The target is an AraC family transcriptional regulator from Blautia.

Target sequence: MYLQLEVNNIAASANVSPAYLSALFKKNQGISLSDFITSQRISAAARYLTTTTMSLKEISLKCGYANQYYFSTSFKKKMGITPSAYREQHT

Starting nanobody, numbered sequentially along the chain: QVQLVESGGGLVQAGGSLRLSCAASGSTSSIFLMGWYRQAPGKQRELVAAIFFGVLPIYADSVKGRFTLSRDNAKNTVYLQMNSLKPEDTAVYYCNVLTNGFYWGQGTQVTVSS

A model of the two together, with the target as the first chain:
């Protein structure tokens, strides 16, 4: 479950500020930690969409989104199409 | 639940090396983060090194270039190779994993004498 995978939760477990963790990640990896986490969530969602019959609601919860609306918005922003359209195109 | 088994700590002279290991067992599907933290006497626990999704390591500035984090995904085990050790590296080193929650090991003492 991806619910705990966000900058604030990781920073809290590491006893550092979110700003420090984000800066350290970017210094080490050259990319934004926030963008990296979002990409991981969307990649997992794309895999669920094409390899399972899970509903969009189930996928959104499994990928750590508060609701299906936030999931669909984030997915479309990252992928350029809605989760439903993506599933239809790849099945 | 996740159980963490740490090993490899000990006493070593400055300039020496140690290799820590941490094996995760139990409900270990979907481990997103594994890493090492340390706490020296009188200080707060600090991040040493962590690896995201088994592939993207990060290091604190104080250890970068001296410590190397690696992961055996098949065994859910992370290793910390510590080279060029300094007295200021003396601390209890804790393993941590992120799955459905954060899980911590019991800690292993690393003591670097001058």
């Amino acid at each position: 479950m991806y619910l705990q995978l966000e900058v604030n939760n990781i920073a809290a477990s590491a006893n550092v500020s979110p700003a420090y963790l984000s800066a350290l990640f970017k210094k080490n990896q050259g990319i934004s930690l926030s963008d990296f986490i979002t990409s991981q969530r969307i990649s997992a969602a794309a895999r669920y969409l094409t390899t399972t019959t899970m509903s969009l609601k189930e996928i959104s919860l499994k990928c750590g989104y508060a609701n299906q609306y936030y999931f669909s918005t984030s997915f479309k922003k990252k992928m350029g199409i809605t989760p439903s359209a993506y599933r239809e195109q790849h099945t | 639940q996740v159980q963490l088994v740490e090993s490899g700590g000990g006493l070593v002279q400055a300039g020496g090396s140690l290799r820590l290991s941490c094996a995760a067992s139990g409900s270990t599907s979907s481990i997103f983060l594994m890493g090492w933290y340390r706490q020296a006497p009188g200080k707060q626990r600090e991040l040493v090194a962590a690896i995201f999704f088994g592939v993207l390591p990060i290091y604190a500035d104080s250890v970068k270039g001296r410590f190397t984090l690696s992961r055996d995904n098949a065994k859910n085990t992370v290793y910390l190779q510590m080279n060029s050790l300094k007295p200021e590296d003396t601390a209890v080193y804790y393993c941590n994993v992120l799955t459905n929650g954060f899980y911590w090991g019991q800690g292993t003492q690393v003591t670097v004498s001058s």

The structures and the binding verdicts drawn from them are all computed, not measured.

## Variant 1: Y59K

The short version for Y59K: much worse predicted binding. In the starting design, CDR2 residue Tyr59 makes a backbone hydrogen bond to target Asn28. With lysine, the nanobody cannot be placed reliably. Lysine could make the same backbone bond, so the aromatic ring may help hold this stretch in position. The starting design remains the reference.

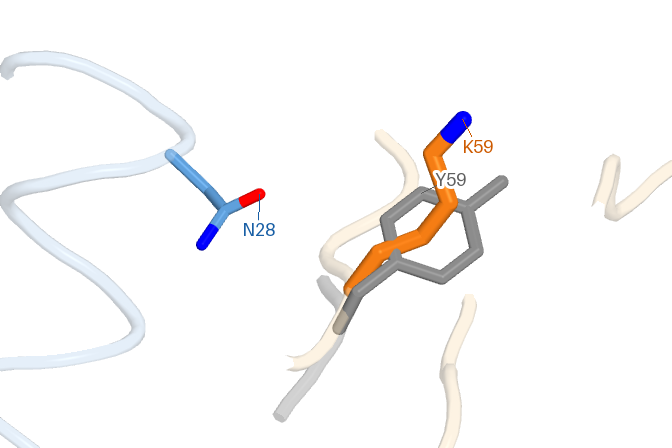
Y59K beside target Asn28, with the old side chain gray, the new one orange and the target blue. These views use one predicted model apiece and draw its polar contacts as dashes; some don't hold up in repeat predictions, and the text doesn't count them.

## Variant 2: L56A/P57I

Predicted binding verdict, L56A/P57I in the binder: improved. Ala56 keeps leucine's contacts with target Gln29 and Phe36 and adds Phe25, while Ile57 retains the backbone hydrogen bond to Gln29. Binder Val55 now reaches Phe36, though CDR3 loses contact with target Gln4 and Asn9. A smaller side chain or release from proline's rigidity may let CDR2 settle closer. Both changes enter the reference.

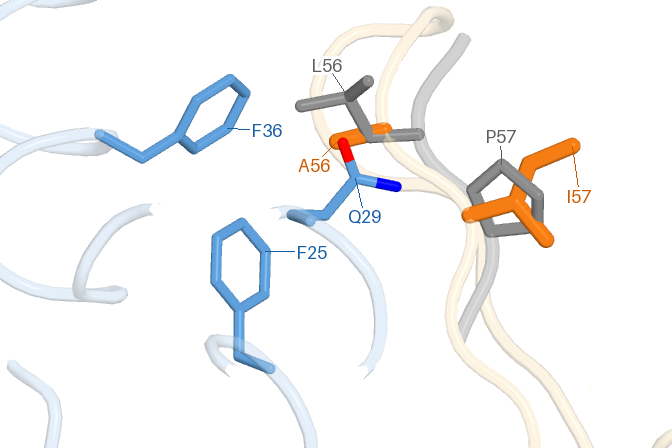
L56A/P57I with target Phe25, Gln29 and Phe36.

## Variant 3: A56N/F102T

For A56N/F102T, the computed verdict is a loss. Ala56 lies against target Phe25, Gln29 and Phe36, and CDR3's Phe102 against target Ser13, but the variant has no dependable pose. A polar amide may suit the two aromatic rings poorly, though shrinking residue 102 could also contribute. Neither change is kept.

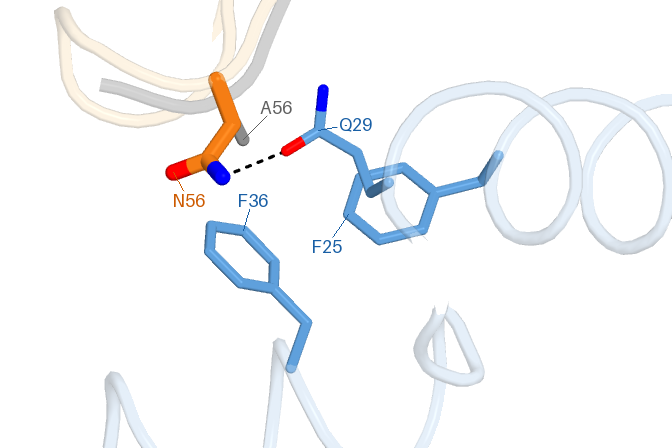
A56N with target Phe25, Gln29 and Phe36.

## Variant 4: I57K

The I57K variant is predicted to be largely inconsequential. Lysine makes the same backbone hydrogen bond to target Gln29 as isoleucine. Trading a branched hydrocarbon for a flexible, charged chain with so little effect suggests that this position works mainly through its backbone. The reference keeps Ile57.

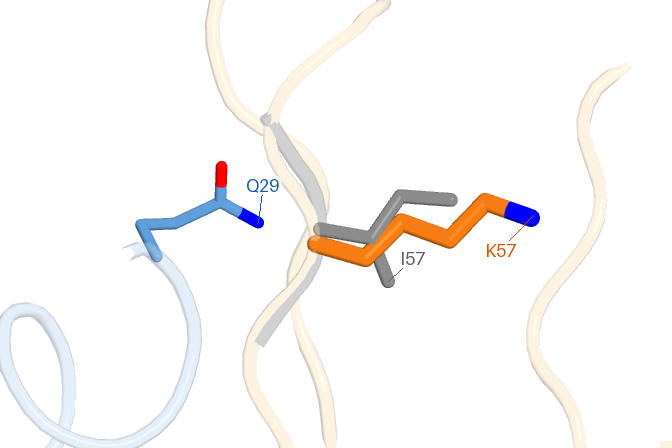
I57K beside target Gln29.

## Variant 5: F53D/I58Y/Y59N

Judged against the reference, F53D/I58Y/Y59N greatly diminishes predicted binding. In the reference, Phe53 touches target Leu5, Phe36 and Gln40, Ile58 touches Leu24, Phe25 and Asn28, and Tyr59 has its backbone bond to Asn28. No credible complex emerges afterward. Charge beside a hydrophobic surface, crowding at 58 and the lost ring at 59 are all plausible causes. All three changes are dropped.

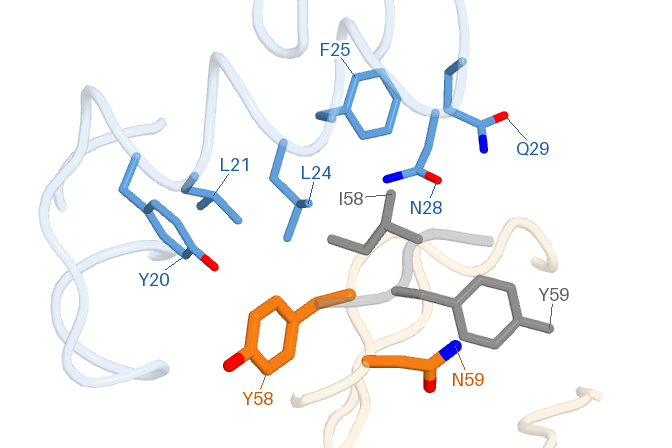
I58Y/Y59N near target Leu21, Leu24, Phe25 and Asn28.

## Variant 6: I58E/T99I

In short, I58E/T99I is expected to bind far worse. Ile58 rests on target Leu24, Phe25 and Asn28, whereas CDR3's Thr99 only grazes target Met1. The variant's placement is uncertain. Burying a carboxylate against nonpolar side chains is costly, making glutamate the likelier culprit, although it is not tested alone. The reference stands.

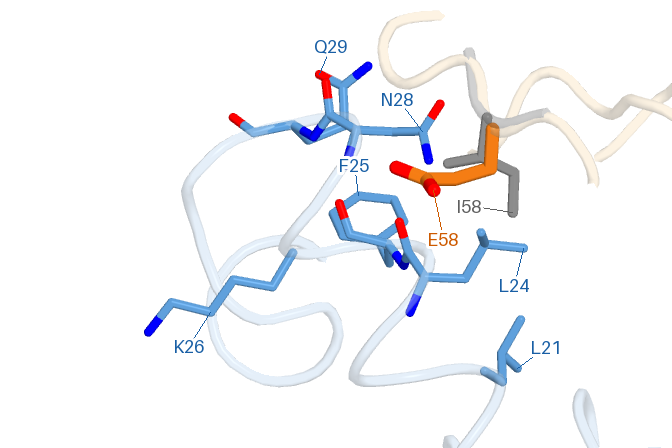
I58E laid onto the earlier design's pose, near target Leu24, Phe25 and Asn28.

## Variant 7: A56G/I58L

Modelled binding with A56G/I58L: sharply worsened. Ala56 and Ile58 both contact target Phe25, and replacing them leaves no trustworthy pose. Glycine removes a methyl group and loosens the backbone, while leucine keeps isoleucine's size but moves its branch. Either could spoil a close fit, and neither is carried forward.

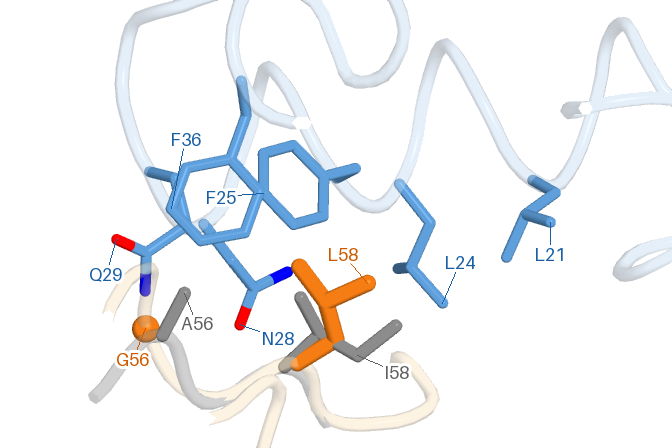
A56G/I58L overlaid on the earlier design's pose, with target Leu24, Phe25, Asn28, Gln29 and Phe36.

## Variant 8: F53H/A56S

The prediction for F53H/A56S is a large loss. Phe53 meets target Leu5, Phe36 and Gln40, and Ala56 meets Phe25, Gln29 and Phe36. Both replacements add polarity around Phe36, but without a reliable structure for the variant, the contacts cannot say which matters. The reference is unchanged.

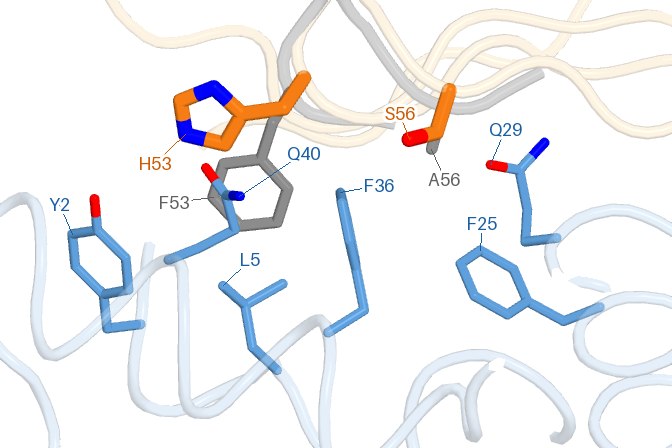
F53H/A56S with target Leu5, Phe25, Gln29, Phe36 and Gln40.

## Variant 9: A56G/Y59F

The A56G/Y59F variant is computed to be detrimental. Gly56 only brushes target Phe25, Gln29 and Phe36, where alanine sits snugly. Phe59 skims target Leu24 and Asn28, without the backbone hydrogen bond. Removing just a methyl and a hydroxyl appears to loosen this part of CDR2, so Ala56 and Tyr59 stay.

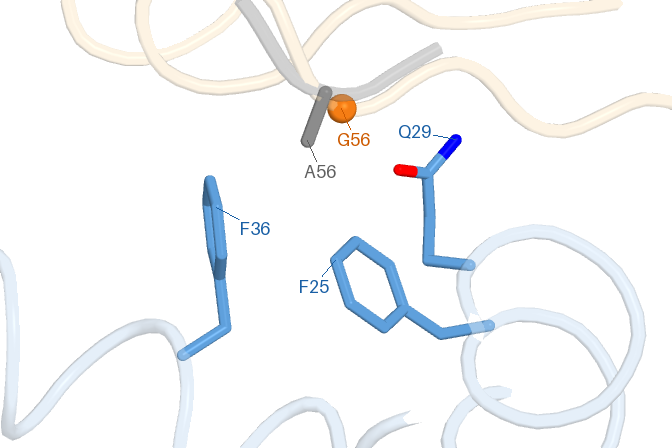
A56G beside target Phe25, Gln29 and Phe36.

## Variant 10: F52M/Y59F/F102H

Compared with the reference, F52M/Y59F/F102H is expected to weaken binding. It alters Phe52, which lies on target Phe25, Leu33 and Phe36, along with Tyr59 at target Asn28 and Phe102 at target Ser13. The resulting complex is too uncertain to reveal which site suffers, and the changes are discarded.

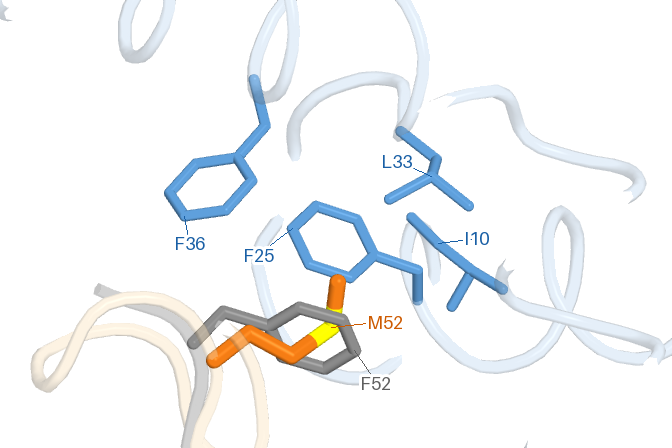
F52M among target Ile10, Phe25, Leu33 and Phe36.

## Variant 11: F52V

The short version for F52V: binding is predicted to be far weaker. Phenylalanine reaches the hydrophobic cluster of target Phe25, Leu33 and Phe36, whereas valine yields no convincing placement. Valine is also nonpolar, so the probable problem is that it is too short to fill the space. The reference retains Phe52.

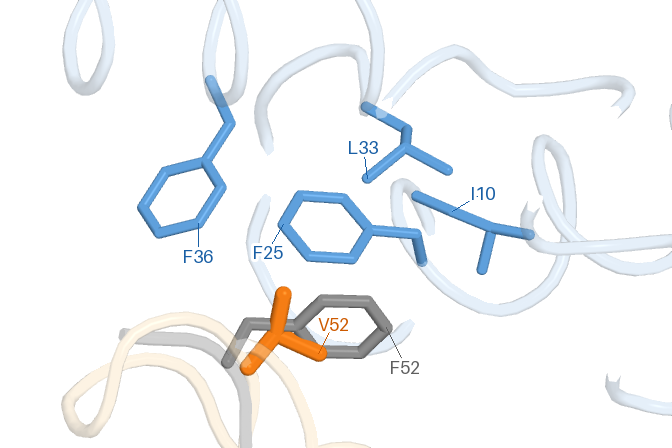
F52V with target Ile10, Phe25, Leu33 and Phe36.

## Variant 12: F32R/V55Q/F102L

Predicted binding verdict for F32R/V55Q/F102L: improved. In CDR1, Arg32 trades phenylalanine's contacts with target Met1, Tyr2 and Leu5 for a salt bridge to Glu6. Where Val55 touched target Phe36, Gln55 hydrogen-bonds to Gln40, and Leu102 stays on target Ser13.

Elsewhere, binder Arg45 gains a backbone hydrogen bond to target Asn15 and Leu98 reaches target Ile10, while Phe53 leaves target Leu5. Matching polar partners plausibly helps, though no single change can be credited. This becomes the reference.

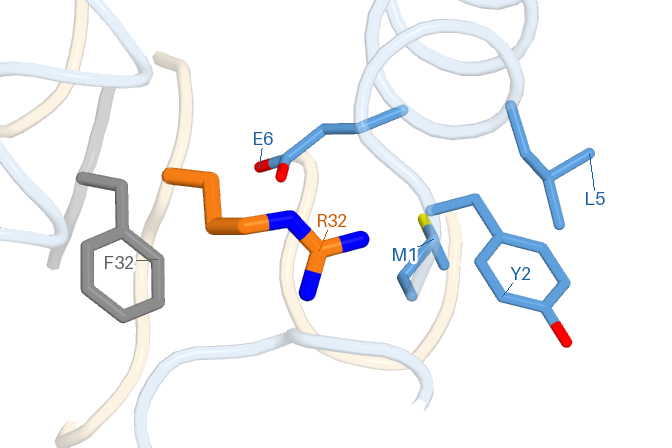
F32R with target Met1, Tyr2, Leu5 and Glu6.

## Variant 13: F52I

For F52I, the computed verdict is a gain. Ile52 keeps target Phe25 and Phe36 but gives up target Ile10 and Leu33. Meanwhile, binder Phe53 picks up Ile10, Arg32 hydrogen-bonds to target Asn9, and Leu98 meets target Ser13. One carbon larger than valine, isoleucine may fill enough space while letting its neighbours approach. It joins the reference.

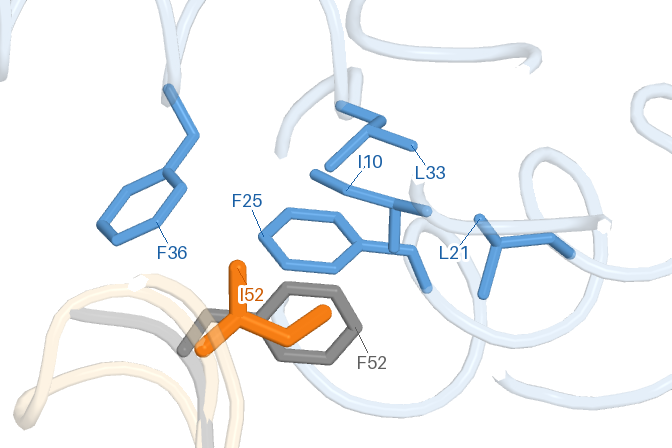
F52I among target Ile10, Leu21, Phe25, Leu33 and Phe36.

## Variant 14: I58T/L102I

The I58T/L102I variant is predicted to be strongly detrimental. Ile58 contacts target Phe25 and Asn28, and Leu102 contacts target Ser13, but no firm pose survives the changes. Threonine keeps the branching at 58 while being smaller and more polar, which may weaken packing. The reshaped residue 102 could share the blame, and neither change is kept.

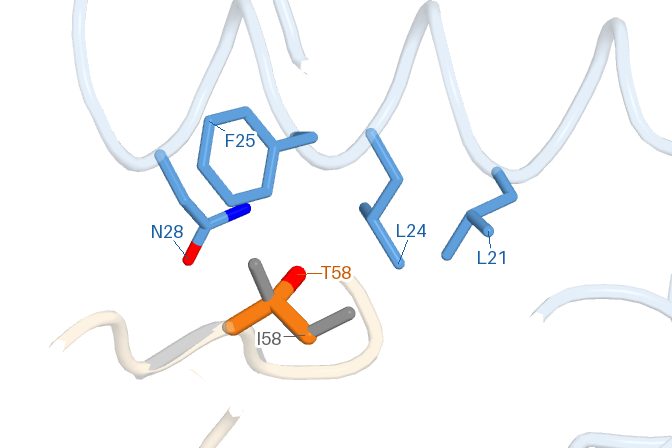
I58T laid onto the earlier design's pose, with target Leu21, Leu24, Phe25 and Asn28.

## Variant 15: I31A/F53H

Judged against the reference, I31A/F53H improves predicted binding. His53 holds target Phe36 and Gln40, loses Ile10 and Ile37, and turns a packing contact with Glu6 into a hydrogen bond. CDR1 residue 31 has no consistent target contact before or after. Binder Leu33 gains target Ser13 and Ala14, and framework Leu47 gains target Val16.

Histidine seems suited to this boundary between polar and nonpolar surface. It was also in variant 8, so that loss may reflect Ser56 or the different surrounding residues. Both changes enter the reference.

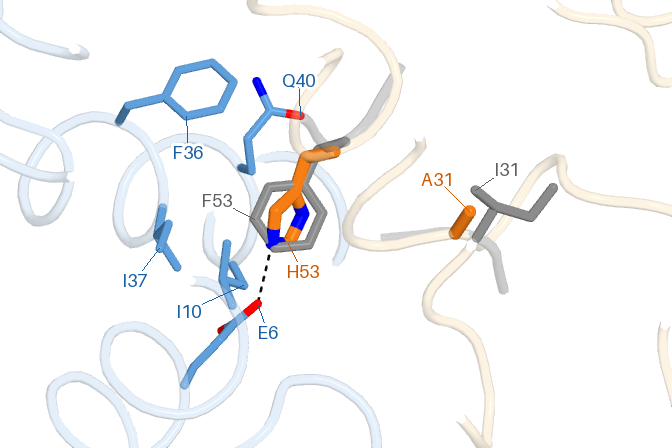
I31A/F53H with target Glu6, Ile10, Phe36, Ile37 and Gln40.

## Variant 16: A56L

In short, A56L is predicted to bind much worse. Restoring the original leucine in place of alanine, against target Phe25, Gln29 and Phe36, leaves no reliable complex. Leucine was accommodated in the starting design, but the present interface probably has too little room for it. Ala56 stays.

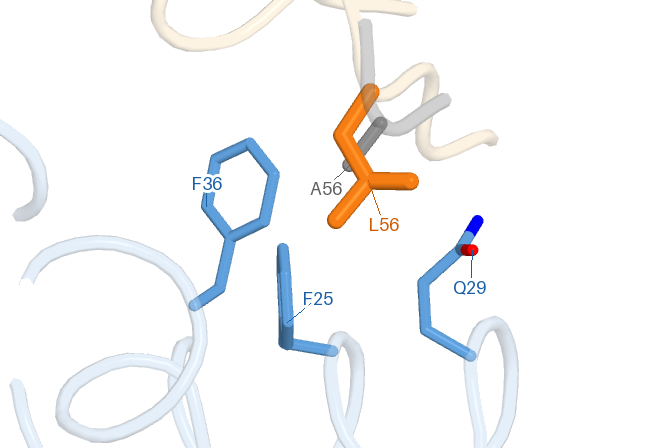
A56L against target Phe25, Gln29 and Phe36.

## Variant 17: H53L/A56G

Modelled binding with H53L/A56G: greatly worsened. Leu53 touches target Phe36 and Ile37 and makes a backbone hydrogen bond to Gln40, but lacks histidine's bond to Glu6. Gly56 hardly reaches target Phe25, Gln29 and Phe36, and binder Gln55 loses its bond to Gln40. Lost polar pairing and looser packing may both contribute. The reference holds.

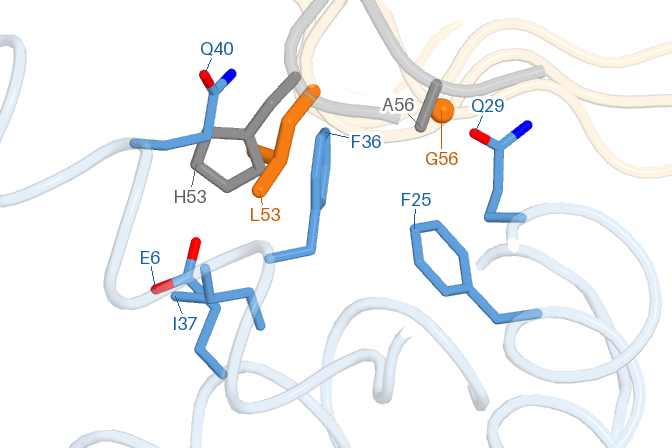
H53L/A56G with target Glu6, Phe25, Gln29, Phe36, Ile37 and Gln40.

## Variant 18: Q55L/L98K/L102A

The prediction for Q55L/L98K/L102A is a large loss. Leu55 still touches target Phe36 but loses the hydrogen bond to Gln40. In CDR3, Lys98 keeps target Ser13 but not Ile10, and Ala102 falls away from Ser13. Binder Leu33, Arg45 and Leu47 also lose their respective contacts with target Ser13, Asn15 and Val16, suggesting that this whole flank loosens. None of these changes is kept.

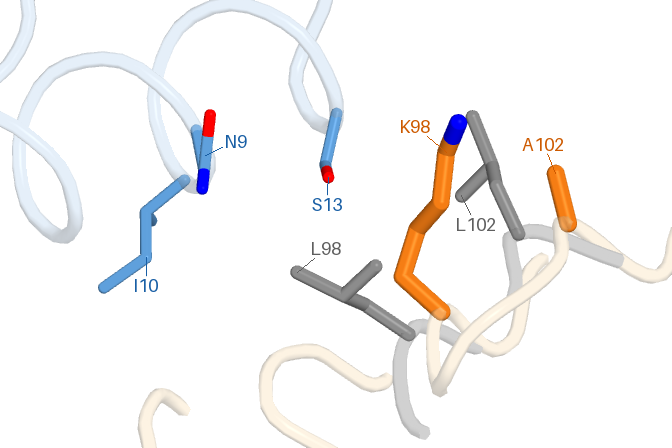
L98K/L102A near target Asn9, Ile10 and Ser13.

## What this target wants from a binder

The best design is variant 15, which carries I31A/F32R/F52I/F53H/V55Q/L56A/P57I/F102L. It is predicted to bind far better than the start, with a confidently modelled interface.

Final sequence: QVQLVESGGGLVQAGGSLRLSCAASGSTSSARLMGWYRQAPGKQRELVAAIIHGQAIIYADSVKGRFTLSRDNAKNTVYLQMNSLKPEDTAVYYCNVLTNGLYWGQGTQVTVSS

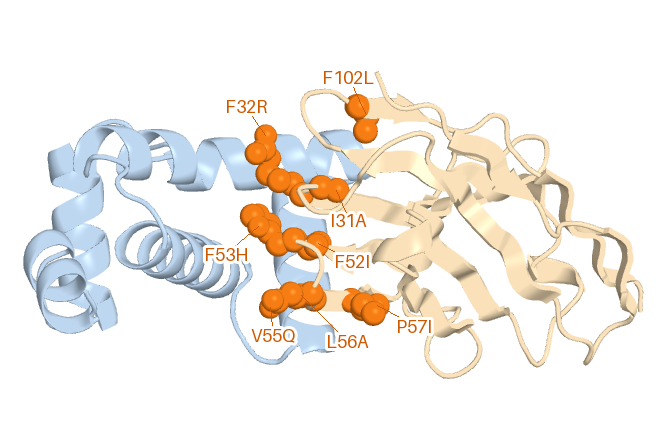
The final complex, with the target pale blue, the binder pale orange and side chains that differ from the start as orange spheres.

The predictions favor a CDR2 fitted closely to the helical surface around target Phe25 and Phe36. That means a medium-sized hydrophobic isoleucine at 52, a small alanine at 56 and isoleucine at 58. Every replacement of Ile58 fares badly, though always alongside other changes. Binder positions 57 and 59 make backbone hydrogen bonds to target Gln29 and Asn28. The first accepts isoleucine or lysine, while the second does best as tyrosine.

Around that core, the favored designs supply polar partners: Arg32 and His53 for target Glu6, and Gln55 for target Gln40. These arrive in combinations, so their individual worth is uncertain. On the other flank, binder Leu33, Tyr37, Leu47, Leu98 and Leu102 provide largely nonpolar cover for target Ile10, Ser13, Ala14 and Val16. Binder Arg45 and Asn96 add hydrogen bonds at target Asn15 and Ser13, and binder Asp61 pairs with target Lys27.

The clearest things to avoid, each predicted to be harmful alone, are valine at 52, leucine at 56 and lysine at 59. Combined changes also argue against glycine or polar residues at 56, acidic residues at 53 or 58, and giving up Gln55 together with the CDR3 leucines.